The target was a cell wall hydrolase SleB domain-containing protein from Phyllobacteriaceae.

Target sequence: MLRKLVRPASGPSRSPFRVALALPFLVLSVQMGQAKTTTIPDEEKKCLATAIYFEARGEPKSGQAAVAQVILNRVEAQAYPDTICEVVYQNREKRNACQFSFACDGKPDVPRDTRAWTRAKEVGSNVLDGRDLIAGIKSATHYHADYVSPYWAPKMRRLSKVGRHIFYQA

Starting binder sequence: QSLEAQIAELLIRLARTPPDSPEWDRVARKFIRRLIRFRLRNPNPELARELTARFTRIFEFLQERRRAALERAR

A model of the two together, with the target as the first chain:
Amino acid sequence: MLRKLVRPASGPSRSPFRVALALPFLVLSVQMGQAKTTTIPDEEKKCLATAIYFEARGEPKSGQAAVAQVILNRVEAQAYPDTICEVVYQNREKRNACQFSFACDGKPDVPRDTRAWTRAKEVGSNVLDGRDLIAGIKSATHYHADYVSPYWAPKMRRLSKVGRHIFYQA
Amino acid sequence: QSLEAQIAELLIRLARTPPDSPEWDRVARKFIRRLIRFRLRNPNPELARELTARFTRIFEFLQERRRAALERAR
């Protein structure tokens, strides 16, 4: 039944009916696009993407998602500021106390690598939508590169290694 | 009280808070935190996404009204 209605065998010439029959696909496409763009405020999404870009752009997508999850876990935790932007830029006004070094380096936070920036935005959006979450780090608030040994690491619960980072629960 | 009810209450409180009050930013930050928690913890992710978008639209409307009111006061 539907296959006969979909076939354009009845003359593909200048019929306006072909445009009208495309309306269901346009509506579906619009709905999918709207769902992709209608989550939390854009400024918060930008702060998350900026942190992913500068902290993890050399990591696989899983490593980038894990960093995003740590930031969101901090927003949920009582000990951290209330918003993504505040967590990302925490202690910026106190010299040498920034959570993320890029926030205090005195340079403009301009993502110059367009491909890495697009990937950071995509990873951040997916994690905010509950997609591509990394198992085993739901409570992670700390991480370090696998080639360093921070003094705090033995005091915390090791959860998982993702890419070159090891993730911990405080 | 559910996270949805808490978020709705924060939006009402924000709507009643004077634009030039330090309280406005404090209420807005609490709203953002609750919104993120609601988005991340809801067992129905499609419904949570839809409601989050509605709450965000209301918040963006309140931000715009605040911006306009502050400009008129300058």
């Amino acid at each position: 039944m539907l296959r006969k209605l979909v076939r354009p065998a009845s003359g593909p010439s200048r019929s306006p009916f072909r445009v009208a029959l495309a309306l269901p696909f346009l509506v579906l496409s619009v709905q999918m696009g709207q769902a992709k763009t209608t989550t939390i405020p854009d400024e918060e999404k930008k702060c998350l993407a900026t942190a992913i870009y500068f902290e993890a752009r050399g990591e696989p997508k899983s490593g980038q998602a894990a960093v995003a999850q740590v930031i969101l876990n901090r927003v949920e935790a009582q000990a951290y500021p209330d918003t993504i932007c505040e967590v990302v830029y925490q202690n910026r006004e106190k010299r040498n106390a920034c959570q993320f070094s890029f926030a205090c380096d005195g340079k403009p936070d301009v993502p110059r690598d367009t491909r890495a920036w697009t990937r950071a935005k995509e990873v951040g959006s997916n994690v905010l939508d509950g997609r591509d979450l990394i198992a085993g780090i739901k409570s992670a608030t700390h991480y370090h590169a696998d080639y360093v040994s921070p003094y705090w690491a033995p005091k915390m619960r090791r959860l998982s290694k993702v890419g070159r980072h090891i993730f911990y629960q405080a | 009280q559910s996270l949805e009810a808490q978020i709705a209450e924060l939006l009402i409180r924000l709507a009643r808070t004077p634009p030039d009050s330090p309280e406005w930013d404090r209420v807005a930050r609490k709203f953002i935190r609750r919104l993120i928690r609601f988005r991340l913890r809801n067992p129905n992710p499609e419904l949570a996404r839809e409601l989050t978008a509605r709450f965000t639209r209301i918040f963006e409307f309140l931000q715009e009204r605040r911006r306009a009111a502050l400009e008129r006061a300058r």

Every structure and outcome I'll describe was computed by a model, and none was confirmed by experiment.

## Arginine 16 to glutamate

After mutating arginine 16 to glutamate, the binder was predicted to hold the target about as tightly as before. Neither residue, on the binder's first helix, made steady target contact. Elsewhere, binder Glu60 gained a salt bridge to target Lys36 without evident benefit, so the starting sequence remained the working design.

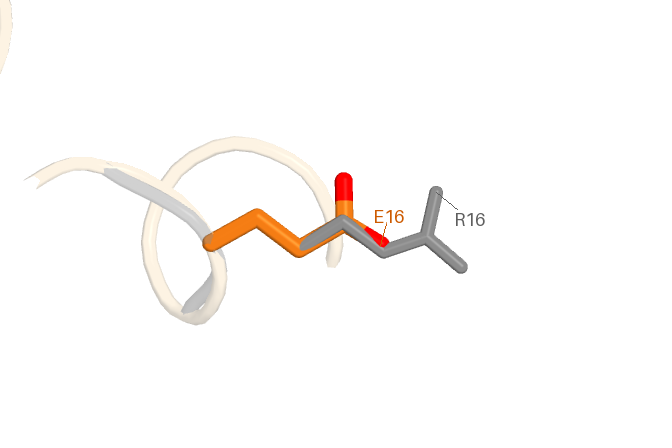
Arginine 16 (gray) to glutamate (orange), with the old binder laid onto the new pose and no target residue (otherwise blue) near enough to draw. Dashes in these pictures mark polar contacts in a single prediction; the text follows the consensus of the predictions, so the two can differ.

## Arginine 33 to lysine

I'd call arginine 33 to lysine a winner for predicted binding, and it entered the working design. On the second helix, arginine had hydrogen-bonded to the backbone of target Val75, Glu76 and Ala77. Lysine kept the Val75 bond and a salt bridge to target Asp82, and leaned against Glu76. Binder Arg37 also traded its bond to the Glu76 backbone for a salt bridge, so perhaps the smaller charged group let its neighbors settle better.

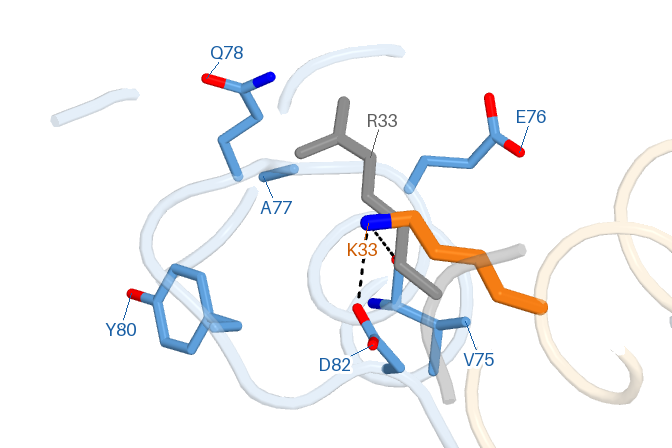
Arginine 33 to lysine, with target Val75, Glu76, Ala77 and Asp82.

## Isoleucine 36 to glutamate

For isoleucine 36 to glutamate, the model expected binding to fall sharply. This second-helix isoleucine had nestled against target Ile40 and Ile84, and the variant could not be placed reliably. Burying a charge among those hydrophobic side chains was probably too costly.

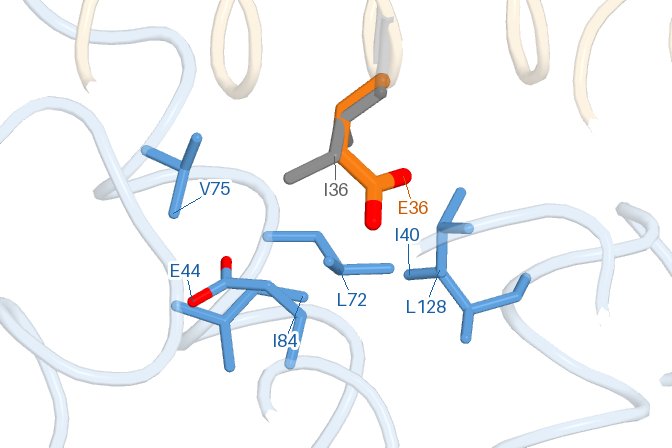
Isoleucine 36 to glutamate, laid onto the earlier pose, with target Ile40, Leu72, Val75 and Ile84.

## Arginine 67 to methionine

After arginine 67 to methionine, the binder's predicted hold was looser than the working design's. Neither residue made steady target contact from the third helix. Binder Lys33 lost its contact with target Glu76, but nothing at the mutated site explained the decline.

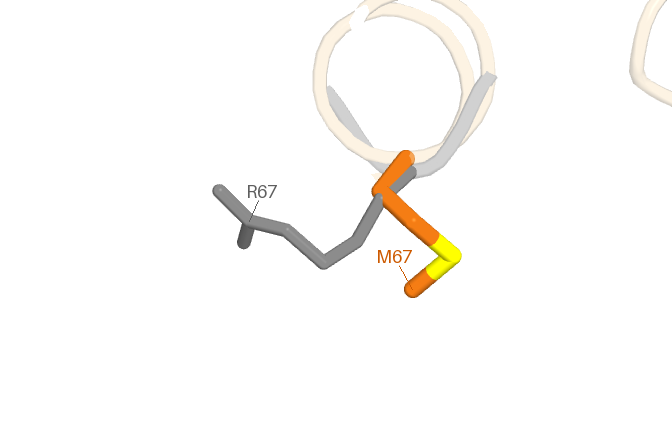
Arginine 67 to methionine, with the old binder laid onto the new pose and no target residue within drawing range.

## Phenylalanine 59 to methionine

I'd call phenylalanine 59 to methionine a heavy loser for predicted binding. The third-helix ring had rested on target Pro41, and with methionine the model found no convincing arrangement. Aromatic faces stack well against proline, and a flexible chain apparently could not substitute.

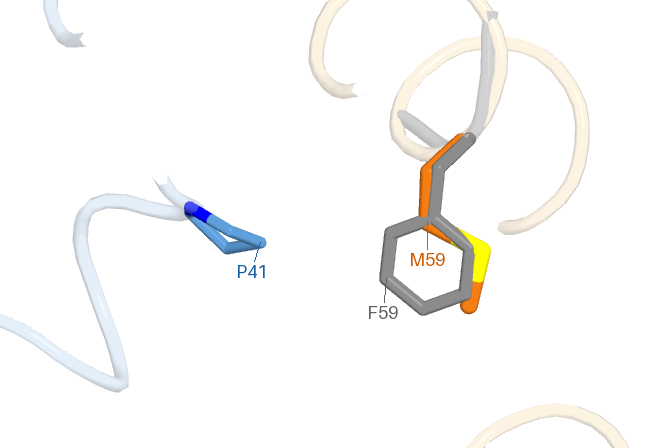
Phenylalanine 59 to methionine, laid onto the earlier pose beside target Pro41.

## Isoleucine 32 to asparagine

For isoleucine 32 to asparagine, the model expected a steep drop in binding. Isoleucine had reached from the second helix to target Glu44 and Thr83, whereas the variant's placement was uncertain. Even polar residues offer carbon surfaces, which asparagine likely covered poorly.

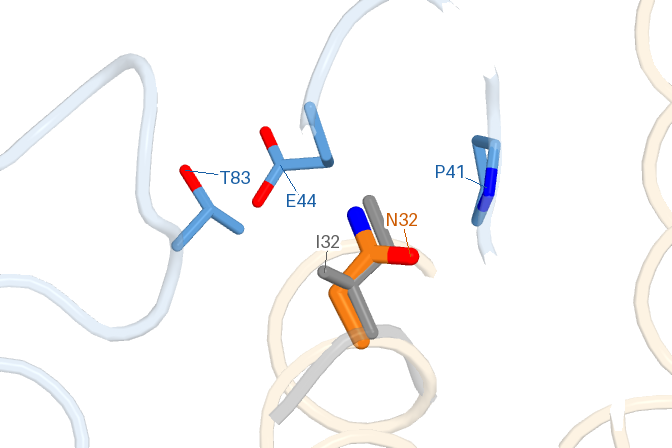
Isoleucine 32 to asparagine, laid onto the earlier pose, with target Pro41, Glu44 and Thr83.

## Lysine 33 to serine

After lysine 33 to serine, the modelled binder held on more loosely than the working design. Serine still touched target Asp82 but lost the salt bridge, along with the contacts to target Val75 and Glu76. The binder shifted, and its Arg37 lost the bridge to Glu76. Reach and positive charge seemed to matter, and lysine stayed.

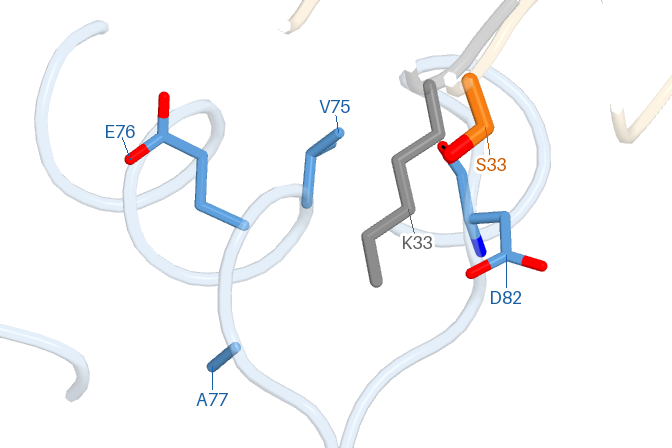
Lysine 33 to serine, with target Val75, Glu76, Ala77 and Asp82.

## Leucine 40 to histidine

I'd call leucine 40 to histidine a win for computed binding, and it was carried forward. This second-helix leucine had touched target Leu72 and Leu128. Histidine lay against target Leu72, Val127 and Leu133 and hydrogen-bonded to the Val127 backbone, while its own backbone bonded to that of Leu128. Binder Arg39, Arg49 and Thr52 also made new contacts, though Thr52 left target Ile40. The ring plausibly helped by combining packing with a polar anchor.

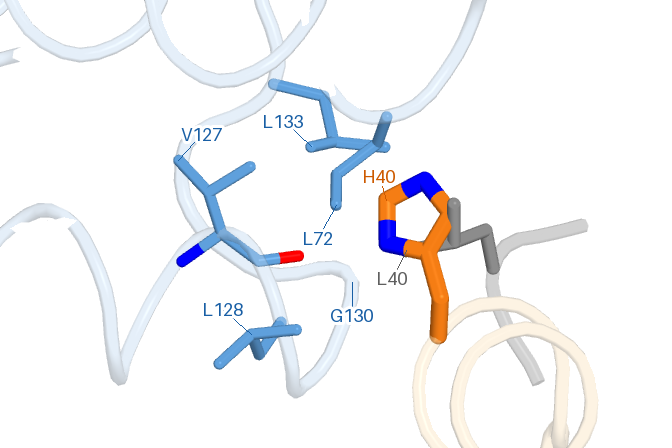
Leucine 40 to histidine, with target Leu72, Val127, Leu128 and Leu133.

## Glutamate 60 to glutamine

For glutamate 60 to glutamine, the model expected binding to hold steady. On the third helix, glutamate had only grazed target Pro41 and Asp42, and glutamine just brushed target Thr38. The charge seemed unimportant, and the working design stood.

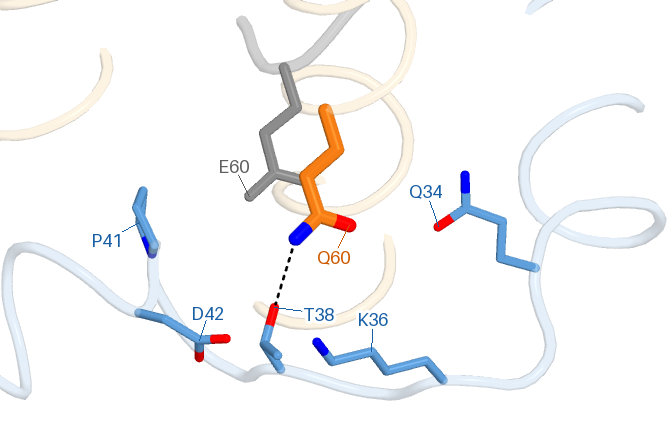
Glutamate 60 to glutamine, with target Thr38, Pro41 and Asp42.

## Glutamate 60 to phenylalanine

After glutamate 60 to phenylalanine, the predicted grip roughly matched the working design's. The ring made fuller contact with target Pro41, but perhaps added little because binder Phe59 already covered that proline. Glutamate stayed.

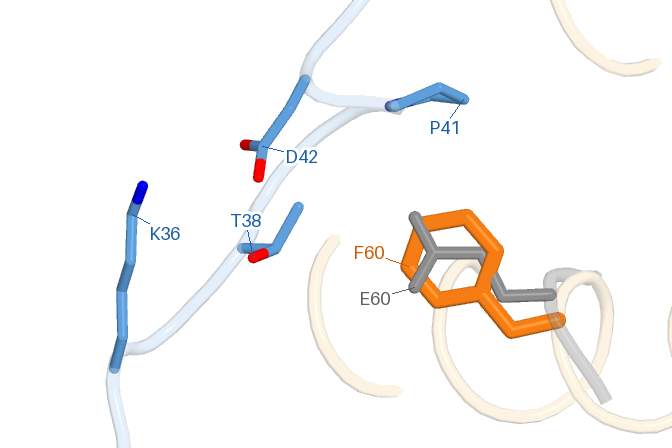
Glutamate 60 to phenylalanine, with target Lys36, Thr38, Pro41 and Asp42.

## Arginine 57 to lysine

I'd call arginine 57 to lysine neutral for predicted binding, and it was not kept. The third-helix arginine had skimmed target Lys36, and lysine made no lasting contact, so there was apparently little to lose.

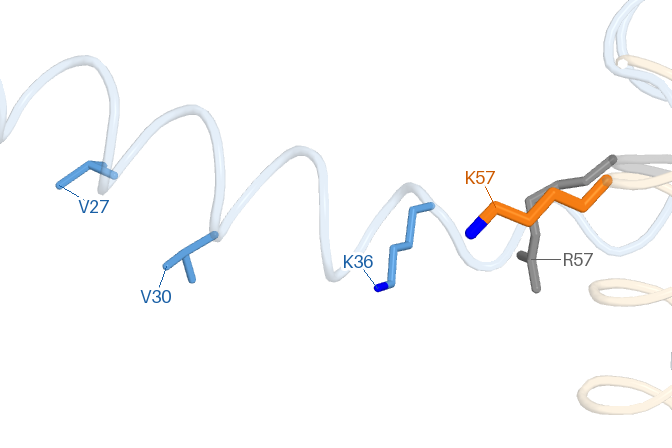
Arginine 57 to lysine, with target Val27, Val30 and Lys36.

## Alanine 8 to isoleucine

For alanine 8 to isoleucine, the model expected binding to stay level. Neither side chain consistently engaged the target from the first helix, which probably made the extra bulk irrelevant. Alanine remained.

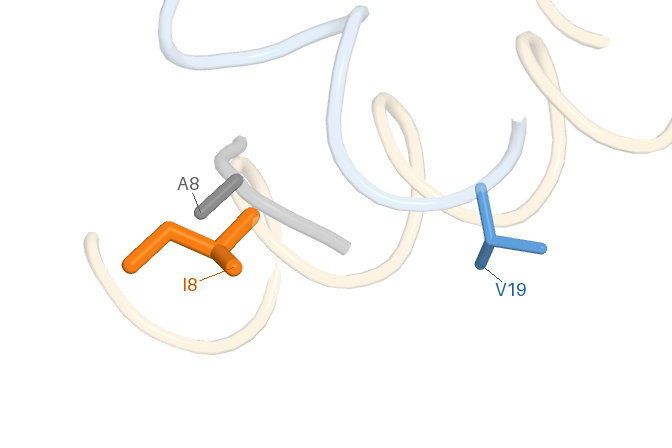
Alanine 8 to isoleucine, with target Val19.

## Leucine 35 to tyrosine

After leucine 35 to tyrosine, the binder was predicted to hold on far more loosely than the working design. Leucine, on the second helix, had sat against target Ile40, and tyrosine left no dependable binding arrangement. I suspect the larger ring, with its polar tip, did not fit.

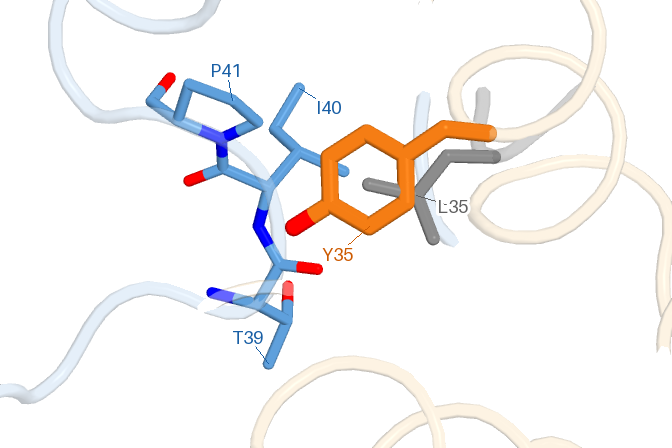
Leucine 35 to tyrosine, laid onto the earlier pose, with target Thr39, Ile40 and Pro41.

## Arginine 39 to leucine

I'd call arginine 39 to leucine a winner for modelled binding, and it joined the working design. From the second helix, arginine had hydrogen-bonded to target Thr39 and Ser125 and formed a salt bridge with target Asp129. Leucine gave those up but stayed against target Leu128 and Asp129. Binder Ile36 and Thr52 regained contact with target Ile40, while binder Thr56 lost it. Snugger nonpolar packing may have outweighed polar bonds that had to compete with water.

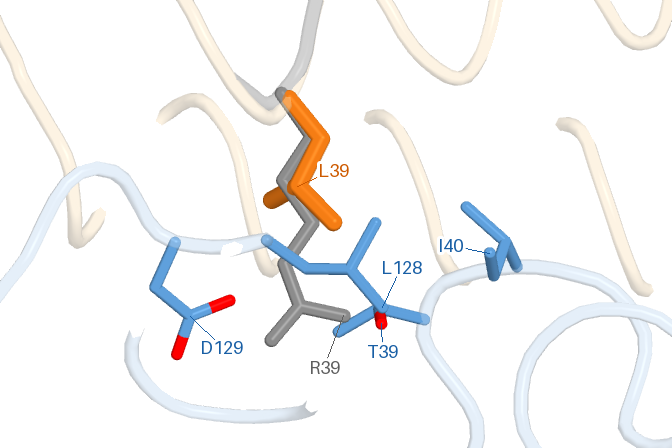
Arginine 39 to leucine, with the old binder laid onto the new pose, beside target Thr39, Ile40, Leu128 and Asp129.

## Histidine 40 to isoleucine

For histidine 40 to isoleucine, the model expected binding to fall. Isoleucine touched target Leu72, Glu76 and Leu128 but lacked histidine's hydrogen bonds to the target backbone, and binder Leu39 and Arg49 lost interactions with target Asp129. With leucine also having fared worse than histidine, hydrophobic bulk alone seemed insufficient here.

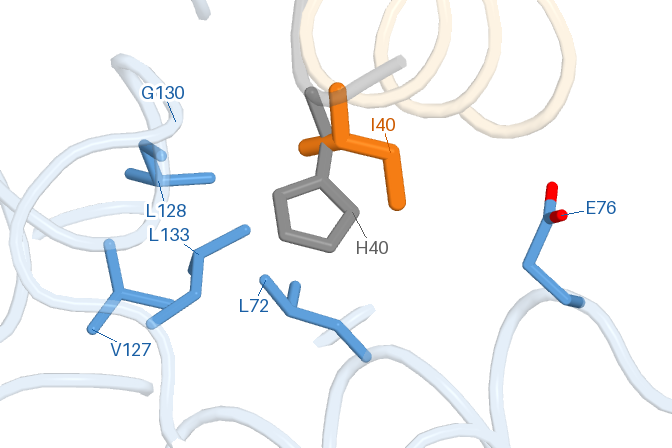
Histidine 40 to isoleucine, with target Leu72, Glu76, Val127, Leu128 and Leu133.

## Arginine 37 to tyrosine

After arginine 37 to tyrosine, the computed hold was weaker than the working design's. Both second-helix residues lay against target Glu76, so the direct contacts did not explain it. Losing a positive charge beside that glutamate may have hurt, as may binder Glu60 approaching the like-charged target Asp42.

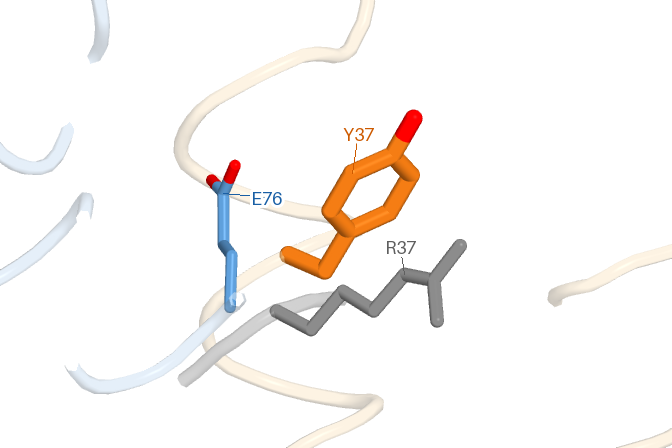
Arginine 37 to tyrosine, with target Glu76.

## Isoleucine 32 to leucine

I'd call isoleucine 32 to leucine neutral for expected binding, and isoleucine stayed. Leucine kept the contact with target Thr83 and exchanged target Glu44 for Pro41. Set beside asparagine, this suggested that nonpolar character mattered more than exact branching.

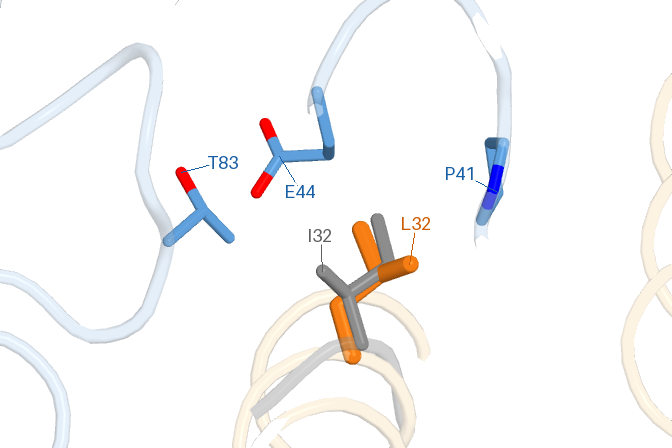
Isoleucine 32 to leucine, with target Pro41, Glu44 and Thr83.

## What this target wants

The best design combined arginine 33 to lysine, leucine 40 to histidine and arginine 39 to leucine. It was predicted to bind far better than the start, through a confidently modelled interface.

Final binder sequence: QSLEAQIAELLIRLARTPPDSPEWDRVARKFIKRLIRFLHRNPNPELARELTARFTRIFEFLQERRRAALERAR

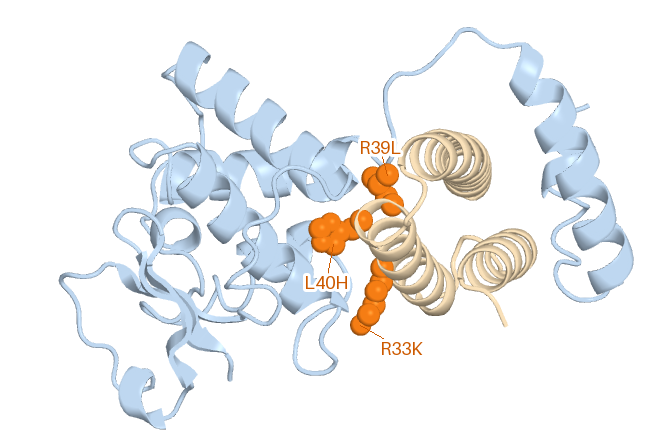
The final complex, with the target pale blue, the binder pale orange and the side chains that differ from the start as orange spheres.

So what should you take away? The binder's second and third helices carried the interface, and the predictions favored a hydrophobic center: isoleucine or leucine at 32, Leu35 and Ile36 against target Ile40, and an aromatic ring at 59 against target Pro41. Near target Val127 and Leu128, they preferred leucine at binder position 39, followed by a histidine able to bond to the target backbone.

They also favored positive charges facing the target's acids. Binder Lys33 paired with target Asp82, and binder Arg37 lay beside target Glu76. Binder Arg29, Arg41 and Arg49 bridged to target Glu86, Glu76 and Asp129 respectively, though those positions were never varied.

The changes tried at binder positions 8, 16, 57 and 60 made little difference, while methionine at 67 hurt for unclear reasons. The predictions argued against giving up the charge at 33 or 37, or the hydrogen bonding at 40. Most strongly, they warned against a polar residue at 32, a bulky ring at 35, a negative charge at 36 and losing the aromatic ring at 59.